How does a small binder grip a surface where oily side chains lie among charges? This site on MxiK, from Shigella sonnei, mixes a phenylalanine and several aliphatic residues with acids, bases and loop backbone. A partner has to cover the hydrophobic parts without stranding the polar groups away from water.

The target sequence: MIRMDGIYKKYLSIIFDPAFYINRNRLNLPSELLENGVIRSEINNLIINKYDLNCDIEPLSGVTAMFVANWNLLPAVAYFIGSQESRLINHSEMVISYYGGKISKQGEAAIRSGFWHLIAWKENISVGIYERINLLFNPIALEGNYTPVERNLSRLNEGMQYAKRHFTGIQTSCL

The starting design, a helical minibinder of 63 residues: MTLEEETTRLIAEIAALEAAGKLSPRKAAAMRRLLESPPFQEAPPEDRRAILDYLRDKIRRQR

The two are predicted to dock like this:
Amino acid sequence: MIRMDGIYKKYLSIIFDPAFYINRNRLNLPSELLENGVIRSEINNLIINKYDLNCDIEPLSGVTAMFVANWNLLPAVAYFIGSQESRLINHSEMVISYYGGKISKQGEAAIRSGFWHLIAWKENISVGIYERINLLFNPIALEGNYTPVERNLSRLNEGMQYAKRHFTGIQTSCL
Amino acid sequence: MTLEEETTRLIAEIAALEAAGKLSPRKAAAMRRLLESPPFQEAPPEDRRAILDYLRDKIRRQR
């Protein structure tokens, strides 16, 4: 039974409206164009076609709901998870990465490492959500080979909680 | 108009937009399958209404 609550509405938006969250480096468009509903709708159709995205709406449950609830934070989550191995967390870089800006090579390596920890959940999340995770990231940061990692719920949850704490304290609009 | 009639009309509108090339086939099929699915049909009227309003907003802004 469906309840049209805040998380379900966000789920529909993630599936049907990728222009809302797609990393700016994947679209070379002025942000003002996305404010026009007709143009935004066309861009959404192009993104869905370009990336061959599945649009089916599966029941919202478990880990999928965690990804949906924290969707816009996932780049910061990846940065945090990947930075734990280097034990260096640069808050300014995490914010810059969230807005799709350029960061250091070490920050990119952290993002790439953290990204692998996110997609390790492929078999446990809806296909539509899985397919859209990389759209949140600068494609340059994801370049390179990396060894797949095991799923780790504790690490995923810790990353999401850390990102929430640090983003709820941020009052700057952009860098 | 009943919720059932509104749902049927929206499905027809989705099909028309797809045929006109104004709605991706994947979005059209997914929206139709959602609206025809038991979880939607069994949802409370207020939730069904909210989903219909959301989808209408998304597809009608293409004009």
């Amino acid at each position: 039974m469906i309840r049209m609550d805040g998380i379900y509405k966000k789920y529909l938006s993630i599936i049907f409206d990728p222009a809302f969250y797609i990393n700016r480096n994947r679209l070379n468009l002025p942000s003002e164009l996305l404010e026009n509903g007709v143009i935004r709708s066309e861009i959404n159709n192009l993104i869905i076609n370009k990336y061959d995205l599945n649009c089916d709406i599966e029941p919202l449950s478990g880990v999928t709901a965690m990804f949906v609830a924290n969707w816009n934070l996932l780049p910061a989550v990846a940065y945090f998870i990947g930075s734990q191995e280097s034990r260096l967390i640069n808050h300014s870089e995490m914010v810059i990465s969230y807005y799709g800006g350029k960061i250091s090579k070490q920050g990119e390596a952290a993002i790439r490492s953290g990204f692998w920890h996110l997609i390790a959940w492929k078999e446990n999340i809806s296909v539509g959500i899985y397919e859209r995770i990389n759209l949140l990231f600068n494609p340059i940061a994801l370049e390179g080979n990396y060894t797949p990692v095991e799923r780790n719920l504790s690490r995923l949850n810790e990353g999401m909680q850390y990102a929430k704490r640090h983003f709820t304290g941020i009052q700057t609009s952009c860098l | 108009m009943t919720l059932e009639e509104e749902t049927t009309r929206l499905i027809a509108e989705i099909a028309a937009l797809e045929a006109a090339g104004k709605l991706s086939p994947r979005k059209a099929a997914a929206m139709r399958r959602l609206l025809e699915s038991p979880p939607f049909q069994e949802a409370p009227p207020e939730d069904r209404r909210a989903i219909l309003d959301y989808l209408r907003d998304k597809i009608r802004r293409q004009r």

All structures here are computed models of the complex, and all binding outcomes are predictions drawn from them, with nothing measured. Each variant is compared with the parent, meaning the best design so far. Substitutions are always in the binder, and target residues are marked as the target's or MxiK's.

Q: My colleague thinks the D47Q variant binds more poorly than the parent. Is that true?

A: Yes, predicted binding is far weaker. D47, in the binder's fourth helix, rests against target R3 and M4, forming a salt bridge with the first and a hydrogen bond to the backbone of the second. Glutamine is longer and uncharged, and this variant has no reliable modelled placement. Loss of the charge is a plausible cause.

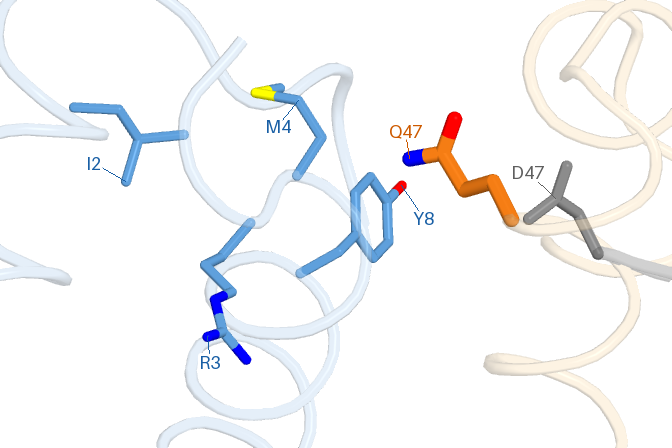
D47Q near target I2, R3, M4 and Y8, with the old side chain gray, the new one orange and target residues blue. Throughout, dashed lines are the polar contacts of just the one model drawn; a bond that most other predictions lack is treated as absent in the text.

Q: What's the verdict on K27L+A30V+D47N?

A: Unfavourable, with much weaker predicted binding. In the parent's second helix, K27 lies against target F16 and I48 and hydrogen-bonds to target N45, while A30 meets target F16 and C55. The variant's position is too uncertain to give contacts. D47N again removes the acid, but blame cannot be assigned to one substitution.

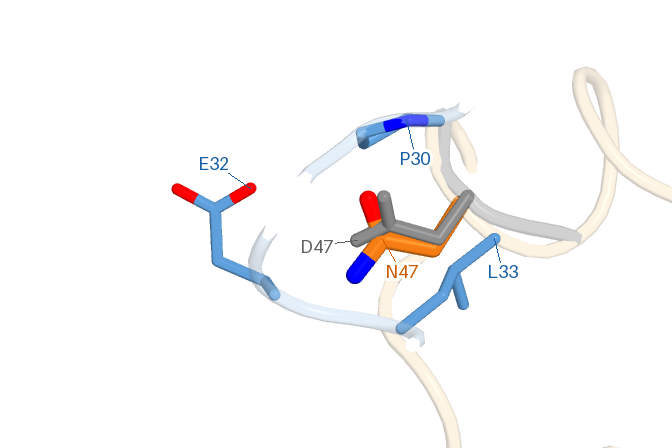
D47N with target P30, E32 and L33, the old binder laid onto the new pose.

Q: Does L23Y+L34S+K58N hurt or help binding?

A: It hurts badly in the prediction, and the binder shifts. Loop position 23 has no lasting target contact with either side chain. In the second helix, S34 still meets target I57 and adds a hydrogen bond to its backbone, but offers less oily surface than leucine. In the fourth, N58 gives up lysine's salt bridge to target D17 and only grazes target F16. Their separate effects are unknown.

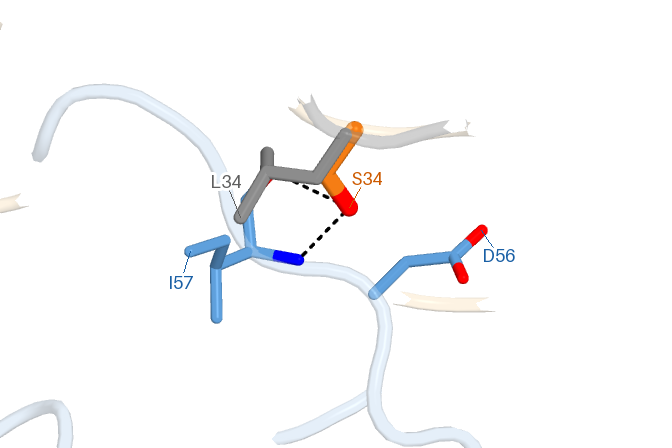
L34S with target D56 and I57, the old binder overlaid on the new pose.

Q: Is my colleague right that A30V+Y54W+R63M weakens binding?

A: Yes, the computed loss is large, and the binder finds no convincing position. The parent's Y54, in the fourth helix, lies against target M4, K9 and L12 and hydrogen-bonds to target S13. Tryptophan may be too bulky there, or valine may crowd position 30, next to target F16 and C55. The binder's terminal R63 only brushes target V38.

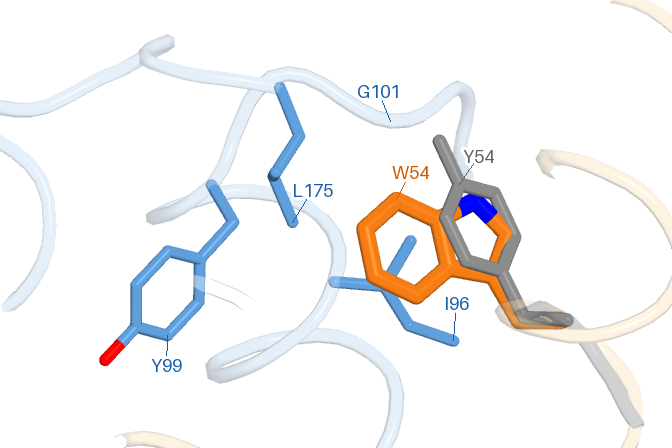
Y54W with target I96, Y99, G101 and L175, the old binder laid onto the new pose.

Q: How does D47T fare?

A: Unfavourably: predicted binding is far weaker, with no dependable docking. Threonine can hydrogen-bond, but it is neutral and branched, so it probably cannot replace a carboxylate beside target R3 and M4.

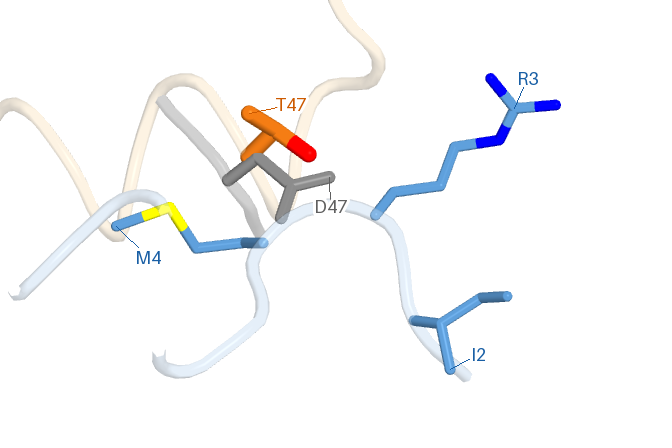
D47T beside target I2, R3 and M4.

Q: Say whether D47W hurts or helps.

A: It is predicted to hurt greatly, and the modelled placement is again unreliable. A large neutral ring cannot form aspartate's salt bridge to target R3. Since smaller neutral residues also fail, bulk is unlikely to be the whole explanation.

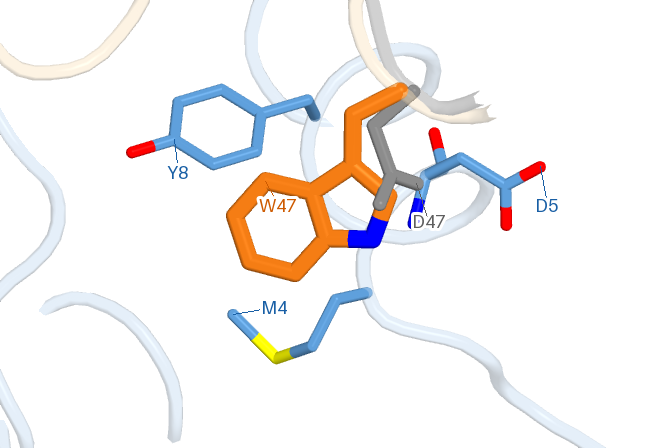
D47W with target M4, D5 and Y8, the old binder overlaid on the new pose.

Q: My colleague expects Y54M to bind more poorly than the parent. Do you agree?

A: Yes, far more poorly in the prediction, with no settled pose. Methionine is hydrophobic but lacks both ring and hydroxyl. A flexible chain may be a poor replacement for a flat ring against target M4, K9 and L12.

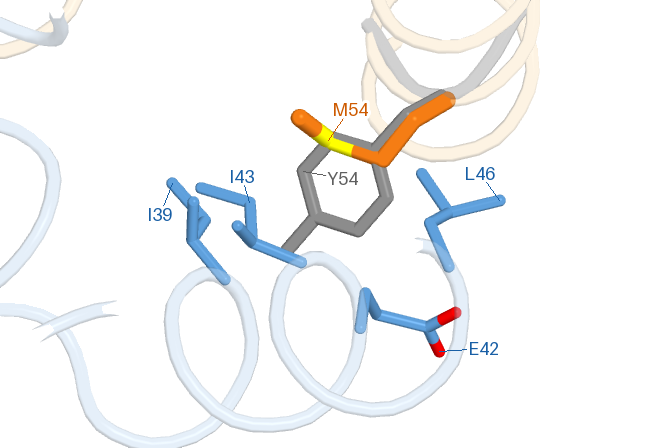
Y54M with target I39, E42, I43 and L46, the old binder laid onto the new pose.

Q: What's the verdict on E42G?

A: Probably unfavourable for predicted binding. Position 42, in the third helix, hardly reaches target M1 before or after. Elsewhere, binder R61 gains a backbone hydrogen bond to target S41, but some packing against target I2, M4 and S41 is lost. Glycine may loosen the helix. The starting design remains the parent.

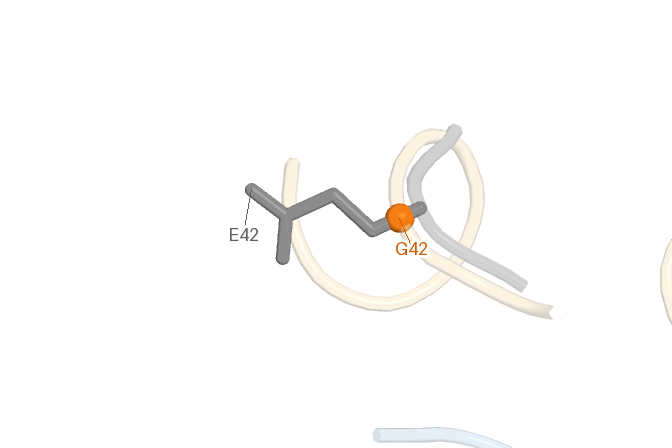
E42G, with no target residue close enough to draw.

Q: Does K58M hurt or help?

A: It helps predicted binding, and this variant becomes the parent. Position 58 trades its salt bridge with target D17 for packing against target F16, while binder Y54 loses its hydrogen bond to the target's S13 side chain. Covering an aromatic ring is apparently worth more here than an ion pair that must compete with water.

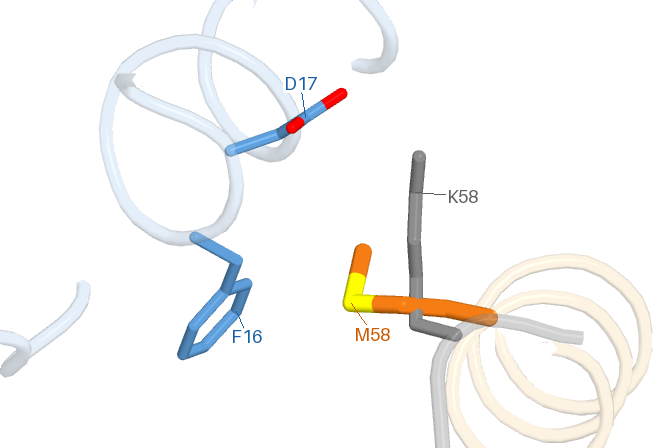
K58M beside target F16 and D17.

Q: Is it true, as my colleague thinks, that K27L+Y54F+M58F binds more poorly?

A: No, it is predicted to bind more strongly, and all three substitutions carry forward. L27 loses lysine's hydrogen bond to the target's F16 backbone, but keeps its packing on target F16 and I48 and adds C55. F54 stays against target M4, K9 and L12 without bonding to S13. F58 spans target F16 and D17, and binder L55 now reaches F16 too. A fuller hydrophobic enclosure of that ring may explain the gain, though no single substitution can claim it.

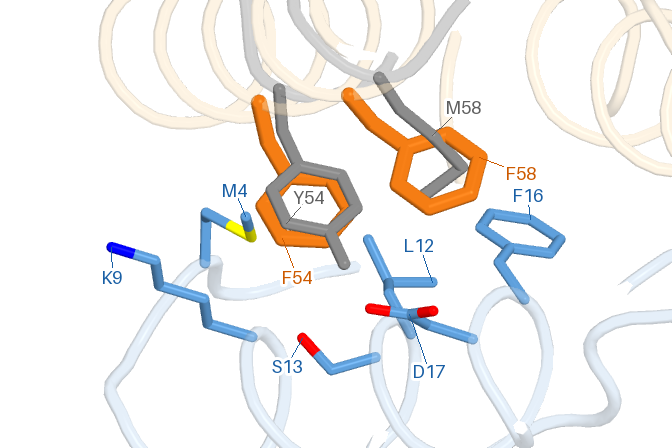
Y54F+M58F with target M4, K9, L12, S13, F16 and D17.

Q: What's the verdict on S24M?

A: Slightly favourable for predicted binding, making this the new parent. The loop residue stays against target N45 and now reaches target I48, although the backbone hydrogen bonds from binder positions 22 and 24 disappear. The added hydrophobic contact seems to narrowly outweigh the losses.

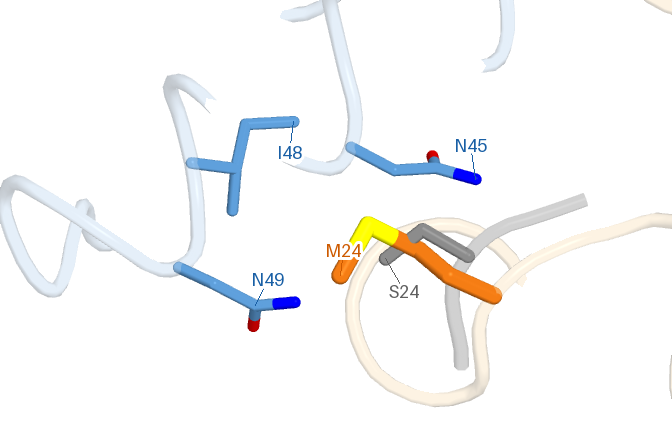
S24M beside target N45, I48 and N49.

Q: Say whether F54Y hurts or helps.

A: Neither, by the prediction, so the parent keeps F54. The hydroxyl restores hydrogen bonds to target S13, while the ring keeps its neighbours. Those bonds may only repay the cost of removing the hydroxyl from water. Together with Y54M, this suggests that the ring is what matters.

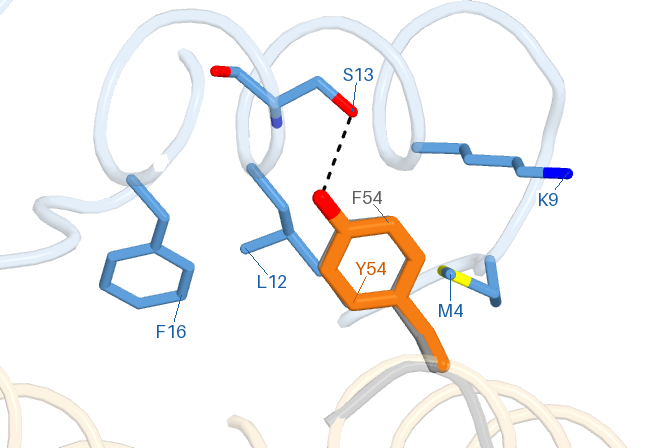
F54Y with target M4, K9, L12, S13 and F16.

Q: My colleague suspects that R26K weakens binding. Does it?

A: No, predicted binding is comparable, and the parent stands. In the second helix, lysine preserves arginine's salt bridge to target D52, its hydrogen bond to the target's L53 backbone and its contact with target C55. It lets go of target I48 at no evident cost.

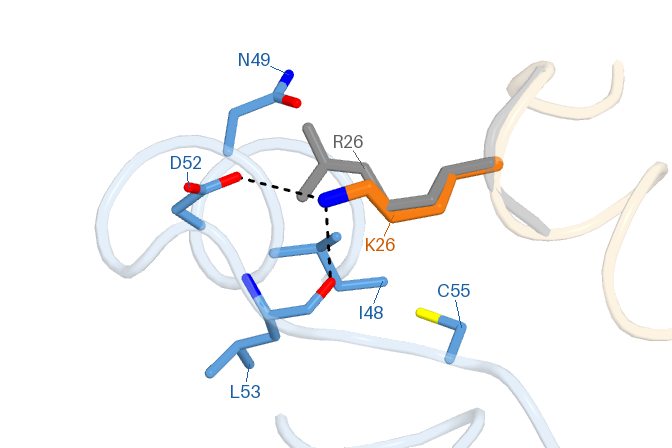
R26K with target I48, N49, D52, L53 and C55.

Q: How does M24S+D47E+R63Q come out?

A: Neutral: predicted binding is about unchanged, and none is kept. S24 loses target I48, and Q63, like arginine, only skims target V38. E47 stops packing against target M4 but still bonds to its backbone and contacts target R3. Unlike the neutral replacements, glutamate appears tolerated, which points to a need for negative charge, although the accompanying substitutions could mask small effects.

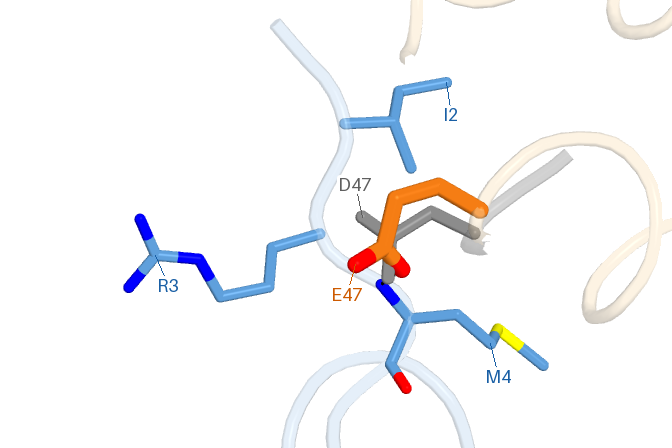
D47E beside target I2, R3 and M4.

Q: Does L27S+F54Y+F58K hurt or help?

A: It hurts, with a large predicted loss. S27 still touches target F16 but loses target I48 and C55, and binder M24 and R26 also part from I48. Y54 regains its bonds to target S13, and K58 stays against target F16 and D17, bonding to the F16 backbone. Since F54Y alone is neutral, the likely cause is the loss of hydrophobic side chains at 27, 58 or both.

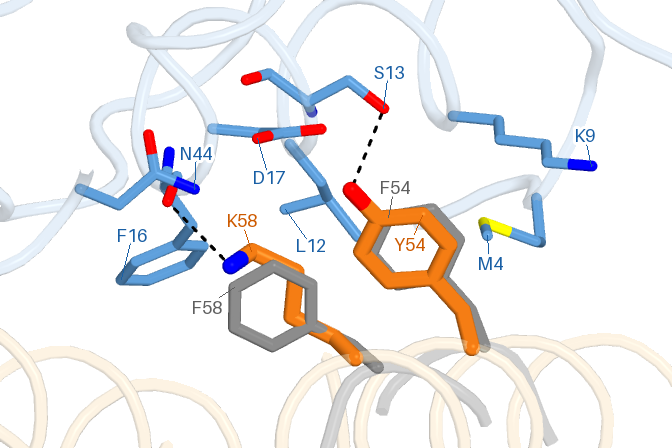
F54Y+F58K with target M4, K9, L12, S13, F16, D17 and N44.

Q: Is my colleague right that M24T binds more poorly than the parent?

A: Yes, though the predicted loss is slight. Threonine touches target N45 but, like serine, falls short of target I48. Binder R26 also loses its packing on target I48 and C55, and a new salt bridge from binder E46 to target R3 does not make up the difference. Methionine's reach seems modestly useful.

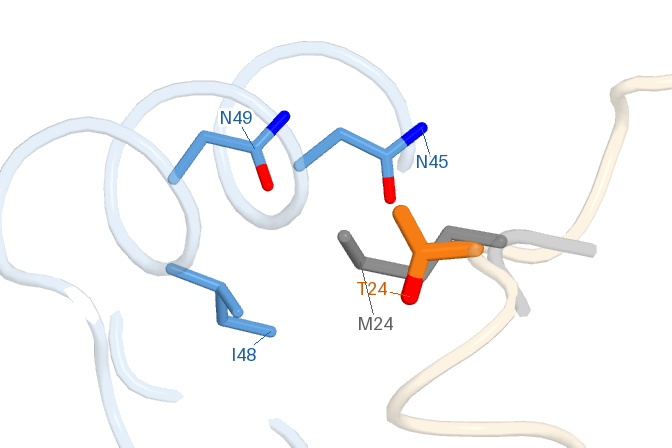
M24T beside target N45, I48 and N49.

Q: What's the verdict on L55I?

A: Neutral in the prediction, so leucine stays. Moving the branch point of this fourth-helix side chain ends its steady contact with target F16. That contact seems dispensable, perhaps because binder L27, M31 and F58 still cover the ring.

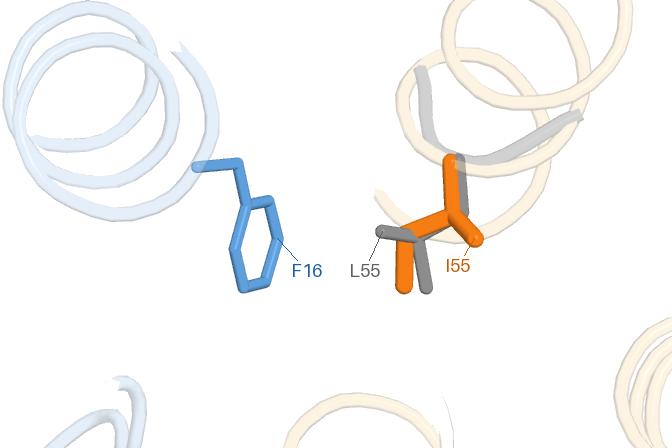
L55I near target F16.

Q: Say whether A50Q hurts or helps.

A: Neither: computed binding is similar, and alanine stays. Both side chains meet target M4 from the fourth helix, so there appears to be room for a longer, polar residue. A new backbone hydrogen bond between binder P39 and target I2 brings no clear benefit.

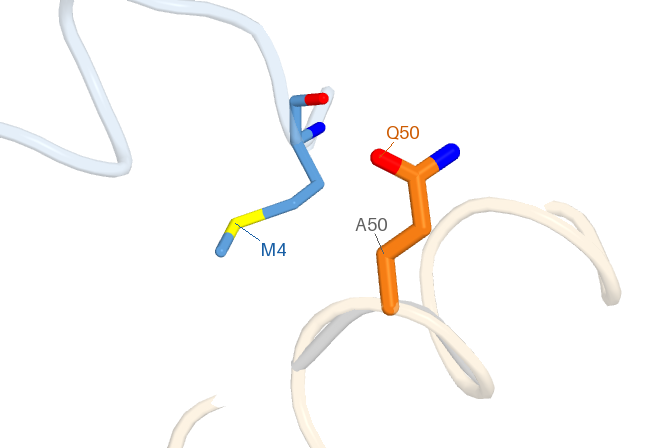
A50Q beside target M4.

Q: My colleague thinks R26T binds more poorly. What is your opinion?

A: Predicted binding is comparable, and the parent is retained. Threonine keeps the packing against target I48 and C55 while giving up the salt bridge to target D52 and the hydrogen bonds to the target's backbone. Those polar contacts seem to add little overall.

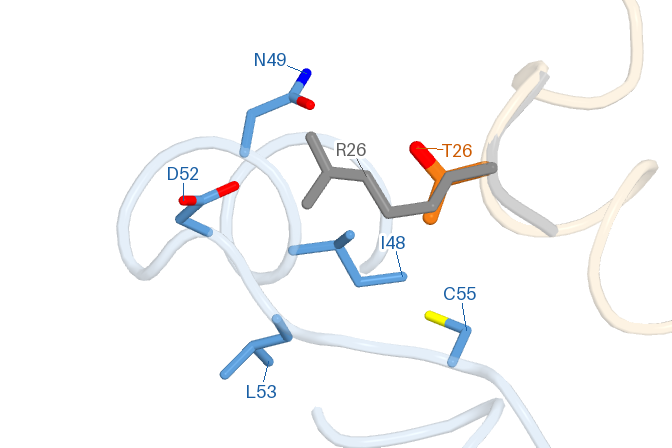
R26T with target I48, N49, D52, L53 and C55.

The best design overall is the starting binder with S24M+K27L+Y54F+K58F. It is predicted to bind far better than the start, with a confidently modelled interface.

Its sequence: MTLEEETTRLIAEIAALEAAGKLMPRLAAAMRRLLESPPFQEAPPEDRRAILDFLRDFIRRQR

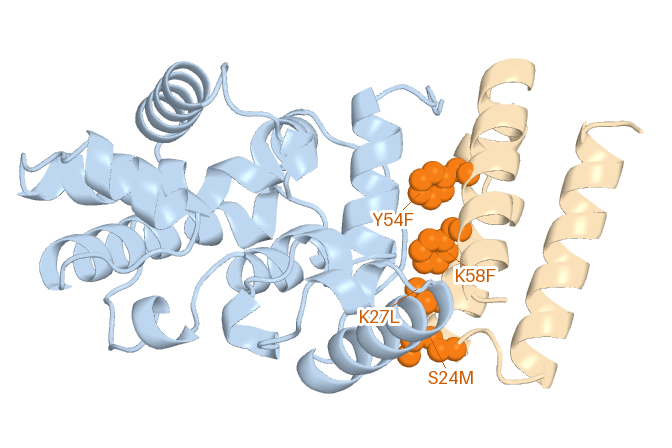
The whole final complex, with the target pale blue, the binder pale orange and side chains that differ from the start as orange spheres.

For this face of MxiK, the predictions favor hydrophobic cover over target F16, I48 and C55. Leucine at binder position 27 and phenylalanine at 58 supply it in the best design, and methionine at 24 adds a little by reaching target I48. They also favor an acid at binder 47, beside target R3 and the M4 backbone, and phenylalanine or tyrosine at 54, against target M4, K9 and L12. Binder positions 26, 50 and 55 tolerate the replacements tried.

The predictions argue against a neutral residue at 47, losing the ring at 54, making both 27 and 58 polar, and probably glycine at 42. Salt bridges to target D17 and D52 and hydrogen bonds to target S13 appear expendable, and are not worth keeping at the expense of hydrophobic packing.